User: Which surface does this minibinder cover on its target, the FimD/PapC C-terminal domain-containing protein from Enterobacter asburiae?

Target sequence: MLVTLKRPNCLPVPFGAIATSSDPVMSGIVDETGTVYLAGIGETAQISVKWGNGTGQQCRASITQQSANQTESPNGIRSVSELCQQD

Starting binder sequence: SRRERERLYRLVDEARKEFEKVLKEKLKKGKVSKEKAQEILRIVNNLMKDIAEDREYLNFHPGDEEAGKASIKLLKYAHRLYRGLIRWLRNQ

In silico complex, binder last:
Amino acid sequence: MLVTLKRPNCLPVPFGAIATSSDPVMSGIVDETGTVYLAGIGETAQISVKWGNGTGQQCRASITQQSANQTESPNGIRSVSELCQQD
Amino acid sequence: SRRERERLYRLVDEARKEFEKVLKEKLKKGKVSKEKAQEILRIVNNLMKDIAEDREYLNFHPGDEEAGKASIKLLKYAHRLYRGLIRWLRNQ
């Protein structure tokens, strides 16, 4: 799944941030557009995004069944956009 | 299209080769840690494995137009990622 990550207030997720899913555990690198590839994640998933160890250098995003249906492909490579929030 | 995907496969492969060359140079000079390099390589190697599997699927299903479109999105992501990684490495 390709996930485009957006922060509040038009702040970008920095290039090179590591996005990690939890079931299955998969990691990807956020590109210059805020997009990351996460293999094997289902239609619901929790994504942790980190680009440092500080409180303001992390965010979390949730894939839901509704957001997974925003842009779809029959071959299983789906594209979604998600809000990545601190907390 | 099939022609666009074939161009993108070449572009991604060329970027991967340059990335590996620059990574080796930065590792040798101690500009990038072995642990960081291994993390990056694991992620990009998993991506390239999935690209190869997707390419094989399309070889057996050439009429699957939606799969072709999705493949182009993934190849464009891979190309952007490798170019960004090369740029990052050169600044280390």

Model: Its second and third helices lie across the target's strands bearing I29, D31 and Y37, reaching F15 in one loop and P74, N75 and I77 in another. All structures and outcomes here are computed, and none is measured in an assay.

User: What does A67G do? This third-helix alanine rests against the target's N75.

Model: It is predicted to be advantageous, and the candidate becomes the best design so far. The glycine backbone hydrogen-bonds to N75, while the binder's D54 and L74 gain contact with the target's I77 and L2, respectively. Removing the methyl group probably lets the helix settle closer.

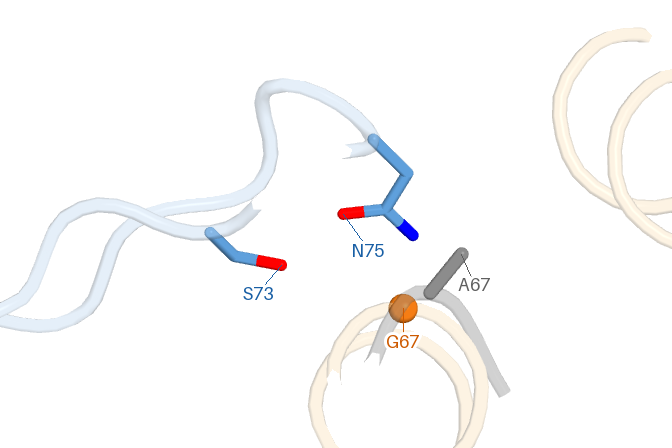
A67G beside the target's S73 and N75, with the old side chain gray, the new one orange and target residues blue. In every panel, a dashed line is a polar contact in that particular model; the description keeps to bonds found in a majority of the models.

User: With G67 kept, what about E39Q, in the second helix? The glutamate grazes the target's I18.

Model: The mutation is predicted to be tolerated, with no gain, so it is not kept. Glutamine lies more fully against I18, but that contact apparently adds little.

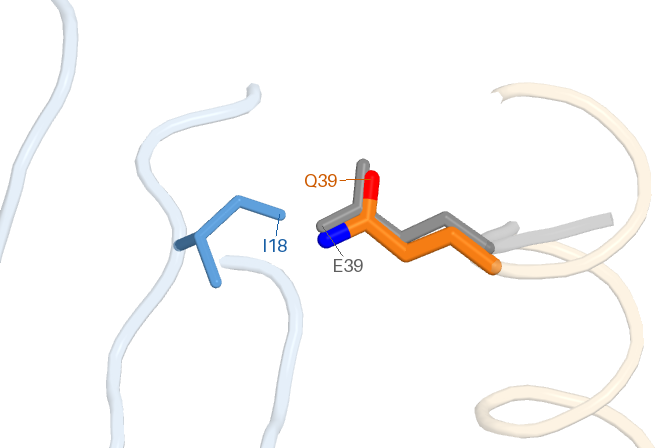
E39Q beside the target's I18.

User: And R42L+I43V+Y57P+S71N? On the target, R42 brushes S27, I43 covers S27, G28 and I29, Y57 meets N75, and S71 skims N75 and I77.

Model: The combination is predicted to be damaging. V43 keeps its partners, but the other new residues make no lasting contact, and the binder's D54 loses N75 and I77. Proline may distort the second helix, though its effect is not isolated.

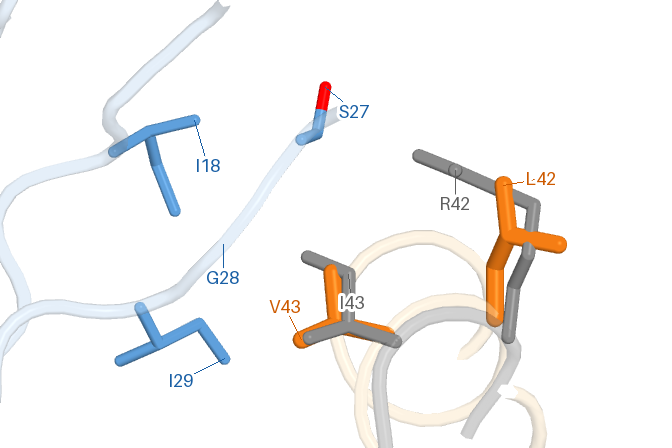
I43V and R42L near the target's I18, S27, G28 and I29.

User: How does L81F fare? This third-helix leucine sits against the target's F15 and I29.

Model: It is predicted to be severely damaging. Phenylalanine keeps I29 but loses F15, while the binder's L85 shifts from F15 to I29 and its I40 leaves I29. The rigid ring seems to disrupt a hydrophobic cluster that leucine fits.

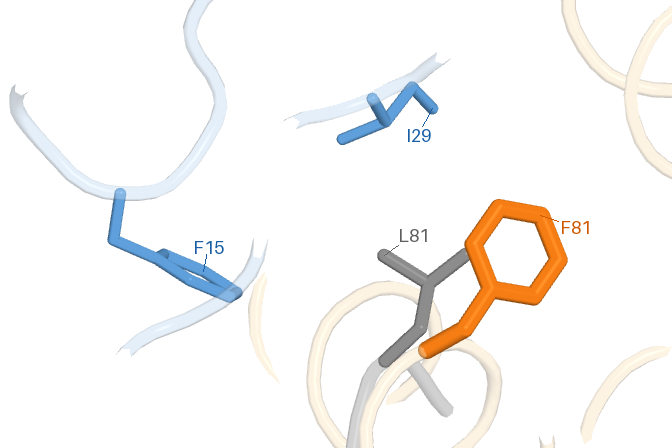
L81F with the target's F15 and I29.

User: What about K73L+L81Y+G84W+R87Y? K73 grazes the target's L2 and S79, L81 contacts F15 and I29, G84 just reaches F15, and R87 has no stable partner.

Model: This set is predicted to be very damaging. The binder cannot be placed reliably, so its new contacts are unknown. Crowding by rings at 81 and 84 is plausible but unconfirmed.

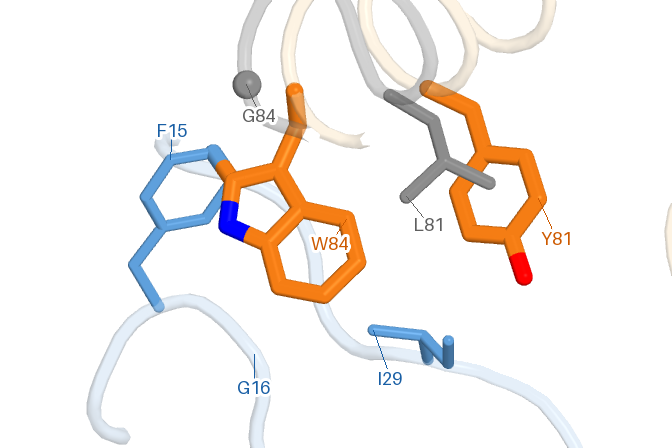
L81Y and G84W near the target's F15, G16 and I29.

User: And L47Y+Y57F+S71N+L85R? L47 lies against the target's Y37, Y57 against N75 and L85 against F15, with S71 just touching N75 and I77.

Model: Together they are predicted to be severely damaging, and the binder's placement is too uncertain to read contacts. Extra bulk beside Y37 or a charge beside F15 could be responsible.

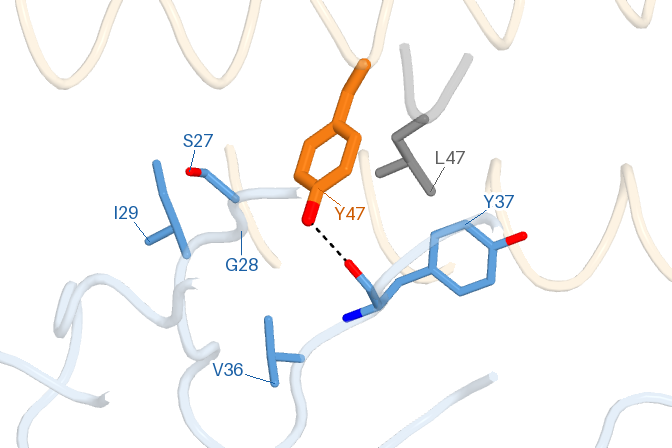
L47Y near the target's I29, V36 and Y37.

User: What does E66I do near the start of the third helix, where glutamate skims the target's S73 and P74?

Model: It is predicted to be tolerated, leaving the best design so far unchanged. Isoleucine makes fuller contact with both, but hydrophobic packing at this edge seems to earn little.

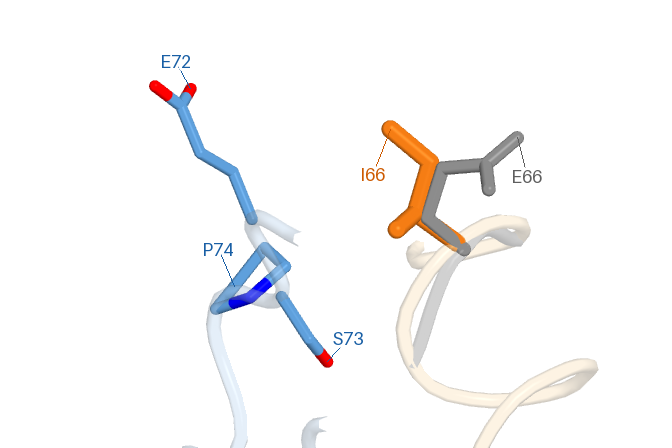
E66I beside the target's E72, S73 and P74.

User: And S71A, at the serine that lightly touches the target's N75 and I77?

Model: This mutation is also predicted to be tolerated, and is not adopted. Alanine makes no lasting contact, and the hydrogen bonds from the binder's D54 and G67 to N75 disappear, suggesting that neither is essential.

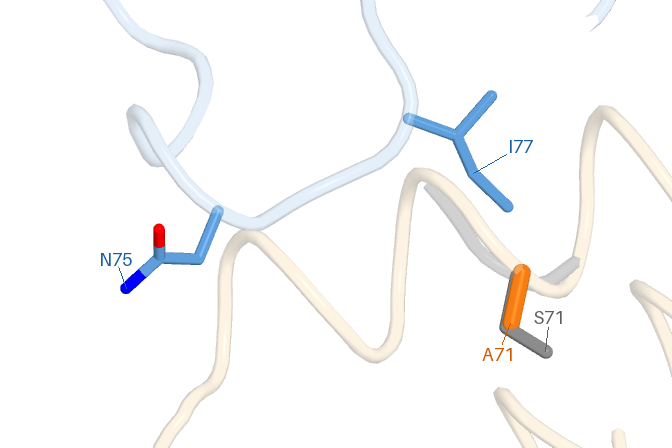
S71A near the target's N75 and I77.

User: What about R87F? This third-helix arginine has no consistent partner on the target.

Model: The swap is predicted to be neutral and is left out. Phenylalanine finds no partner either, so the position probably lies outside the interface.

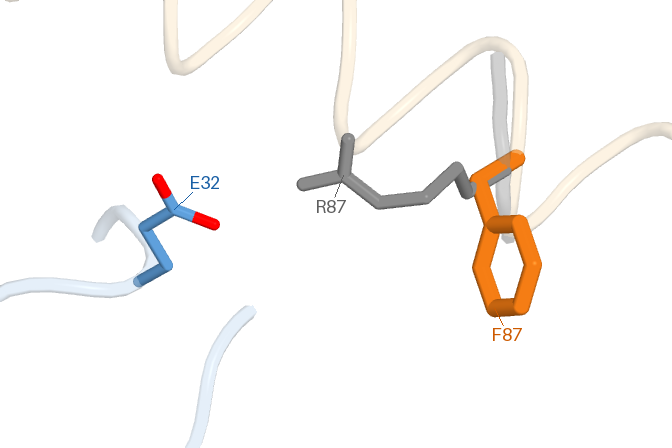
R87F with the target's E32.

User: How about E39Q+D50E+S71V+K73M? D50 packs against and hydrogen-bonds to the target's Y37. E39 brushes I18, S71 brushes N75 and I77, and K73 brushes L2 and S79.

Model: The candidate is predicted to be damaging. E50 preserves the Y37 contacts, Q39 meets I18, M73 makes only glancing contact and V71 none that lasts. The binder's D54 and Y57 lose the target's N75 loop. That weakened edge may explain the result, but no single mutation can be blamed.

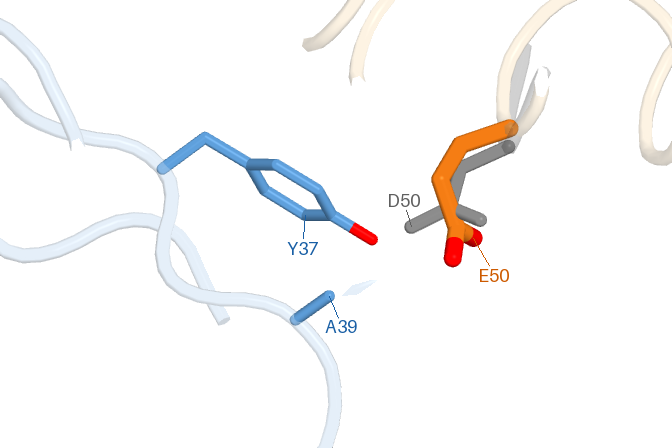
D50E beside the target's Y37 and A39.

User: And D64V+L74I+R80H+L81I? D64, in a binder loop, touches the target's P74. L74 contacts L2, Y37 and I77, R80 forms a salt bridge with D31 and touches T33, and L81 contacts F15 and I29.

Model: These are predicted to be highly damaging. V64 loses P74, I74 loses L2, H80 loses the salt bridge, and I81 trades F15 for D31. Histidine is shorter than arginine and mostly uncharged, and isoleucine branches nearer the backbone than leucine, so several mismatches may add up.

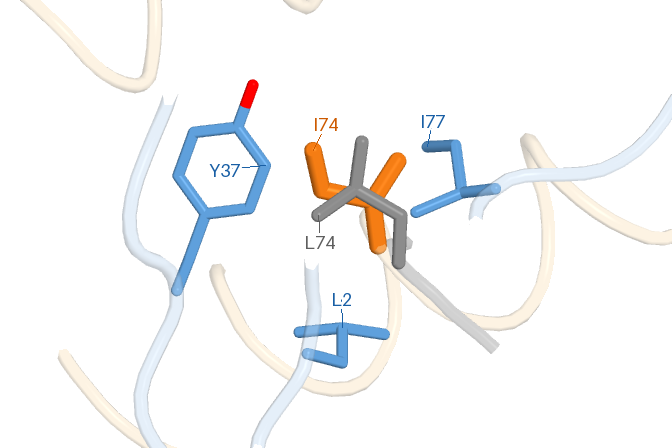
L74I among the target's L2, Y37 and I77.

User: What about I43T+L47V+D54Q+G84W? I43 covers the target's S27, G28 and I29, L47 meets Y37, D54 hydrogen-bonds to N75 and touches I77, and G84 grazes F15.

Model: The set is predicted to be severely damaging. T43 loses I29, as does the binder's I40. V47 keeps Y37, Q54 keeps only I77, and W84 presses against F15, G16 and I29. Threonine probably covers the strand poorly, and tryptophan may wedge the surfaces apart.

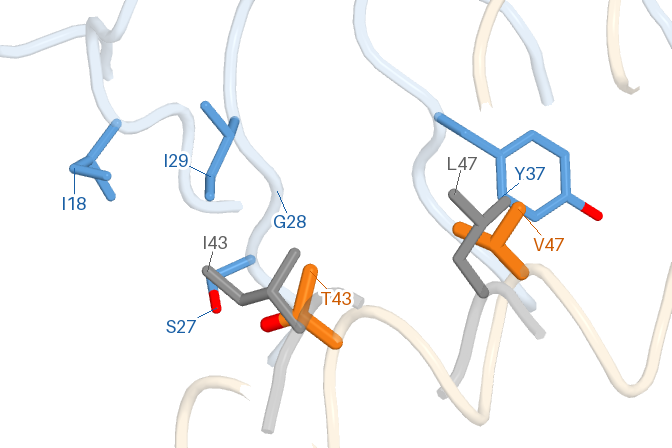
I43T and L47V near the target's S27, G28, I29 and Y37.

User: And D64M+A70I+Y77W+R80S? D64 touches the target's P74, A70 touches I77, and R80 pairs with D31 and touches T33. Y77 nestles among L2, D31, T35, V36 and Y37, hydrogen-bonding to the backbone of I29.

Model: This combination is predicted to be damaging. W77 keeps those neighbors but hydrogen-bonds to D31 and the T35 backbone instead. S80 cannot form the salt bridge, and M64 and I70 make no lasting contact. These losses may outweigh the new bonds, so tryptophan's own effect remains unclear.

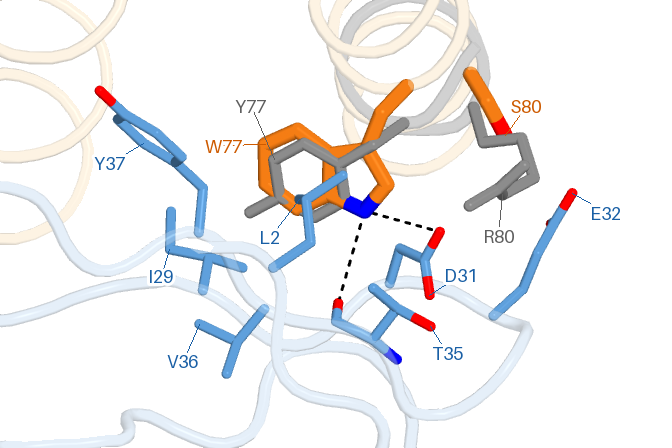
Y77W and R80S near the target's L2, I29, D31, T35 and Y37.

User: What does E39Q+D54R+E66I+Y82F do? E39 skims the target's I18, D54 bonds to N75 and touches I77, E66 skims S73 and P74, and Y82 has no stable partner.

Model: It is predicted to be advantageous, and all four mutations join G67 in the best design so far. R54 hydrogen-bonds to the backbone of the target's N75 and G76. Q39 contacts I18, I66 contacts S73 and N75, and F82 stays off the target. The binder's D64 now bonds to N75, while G67 no longer does.

Arginine's reach and hydrogen-bond donors suit a loop backbone. Since E39Q and E66I are each neutral alone, D54R is a plausible contributor, but it is not isolated.

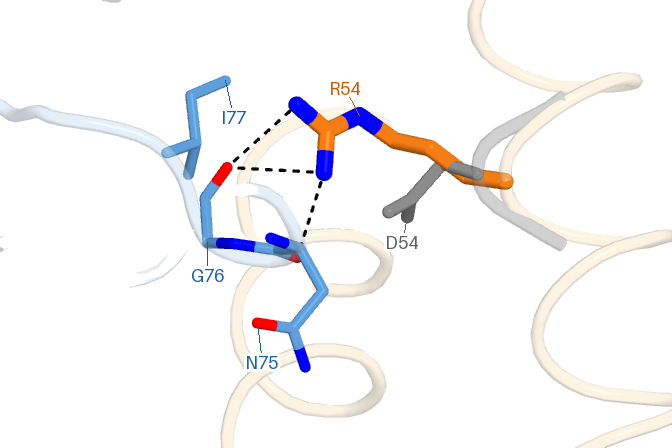
D54R beside the target's N75, G76 and I77.

User: From that design, what about R54V, replacing the arginine bonded to the target's N75 and G76 backbone?

Model: The mutation is predicted to be damaging. Valine only grazes the target's I77, and the binder's D64 and I66 lose N75. This suggests that a long, polar side chain at 54 helps secure the loop.

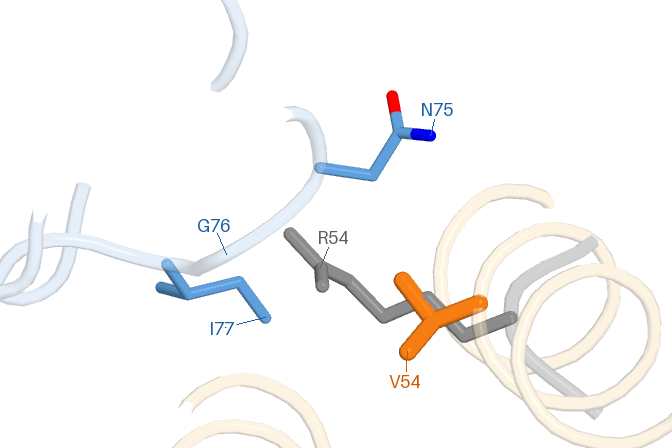
R54V near the target's N75, G76 and I77.

User: And I66V, where isoleucine rests on the target's S73 and N75?

Model: It is predicted to be tolerated without benefit, so I66 stays. Valine only skims S73, N75 and G76, which suggests that close packing here is optional.

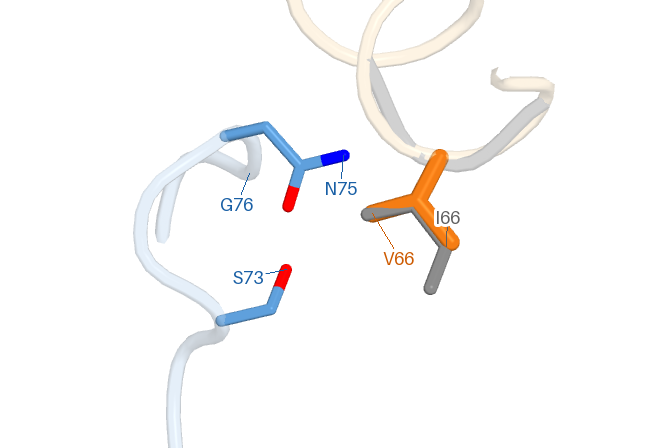
I66V beside the target's S73, N75 and G76.

User: What about G84I, at the third-helix glycine that just reaches the target's F15?

Model: This single mutation is predicted to be severely damaging. Isoleucine contacts the target's F15, D31 and E32, but the binder's L81 and L85 both lose F15. Glycine probably leaves room for that ring, which also fits the poor predictions for both candidates containing W84.

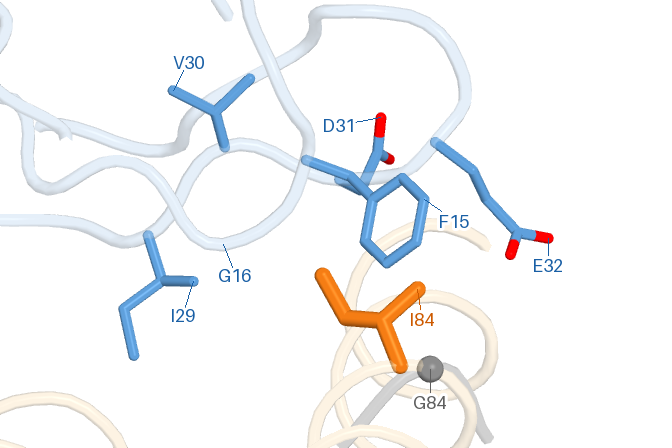
G84I among the target's F15, D31 and E32.

User: How does L47A+D50N+Y57F+D64S fare? L47 and D50 contact the target's Y37, D50 with a hydrogen bond. Y57 rests on N75, and D64 bonds to it.

Model: The set is predicted to be tolerated, but is not carried forward. N50 retains the Y37 bond and F57 stays against N75, while A47 only grazes Y37 and S64 loses its partner. Position 50 apparently needs no charge, and 47 can shrink in this setting.

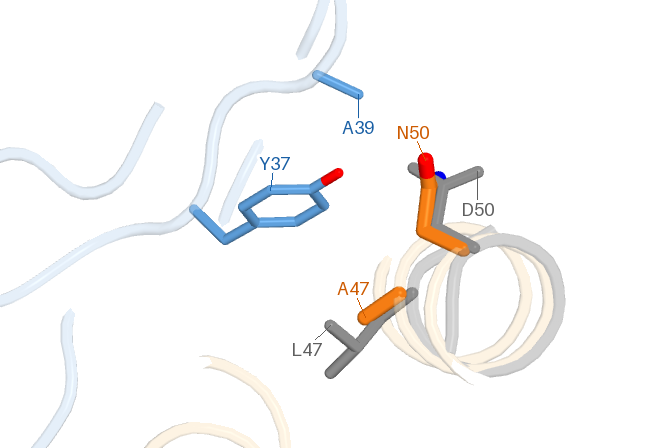
D50N and L47A near the target's Y37 and A39.

User: And A70M? This third-helix alanine sits against the target's G76 and I77.

Model: It is predicted to be damaging. Methionine keeps I77 but loses G76, as does the binder's R54, while Y57 and D64 lose N75. The longer side chain probably pushes the loop away.

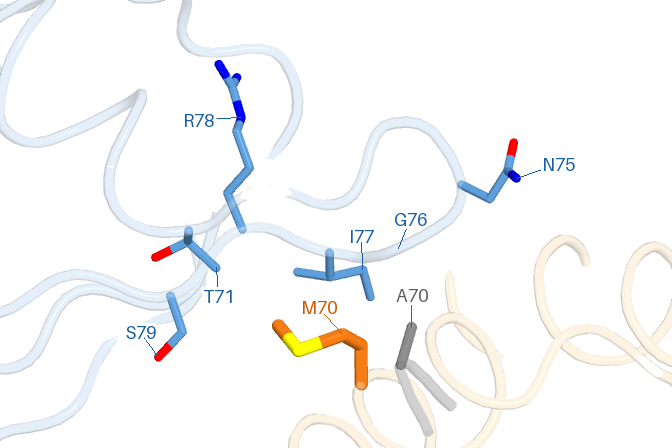
A70M beside the target's N75, G76 and I77.

User: Which design is best overall, and what does this target want from a binder?

Model: The best carries E39Q+D54R+E66I+A67G+Y82F. It is predicted to be far better than the start, with a confidently modelled interface.

Final binder sequence: SRRERERLYRLVDEARKEFEKVLKEKLKKGKVSKEKAQQILRIVNNLMKDIAERREYLNFHPGDEIGGKASIKLLKYAHRLFRGLIRWLRNQ

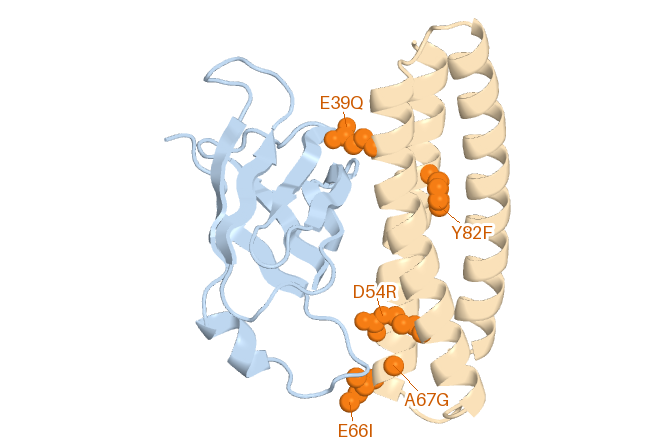
The final complex, with the target pale blue, the binder pale orange and side chains that differ from the start shown as orange spheres.

The predictions favor an aliphatic cluster of binder I40, I43, L81 and L85 over the target's I29 and F15, with leucine at 81 and room left by G84. In the center, they favor keeping the binder's L74 and Y77 against the target's Y37, a hydrogen-bonding residue at 50, and R80 paired with the target's D31, though these positions are varied only in combinations.

At the target's N75 loop, they favor small binder residues, G67 and A70, with R54 reaching the backbone. Binder positions 39, 66 and 87 accept the substitutions tried. The changes to avoid are a ring at 81, bulk at 70 or 84, and a short hydrophobic residue at 54.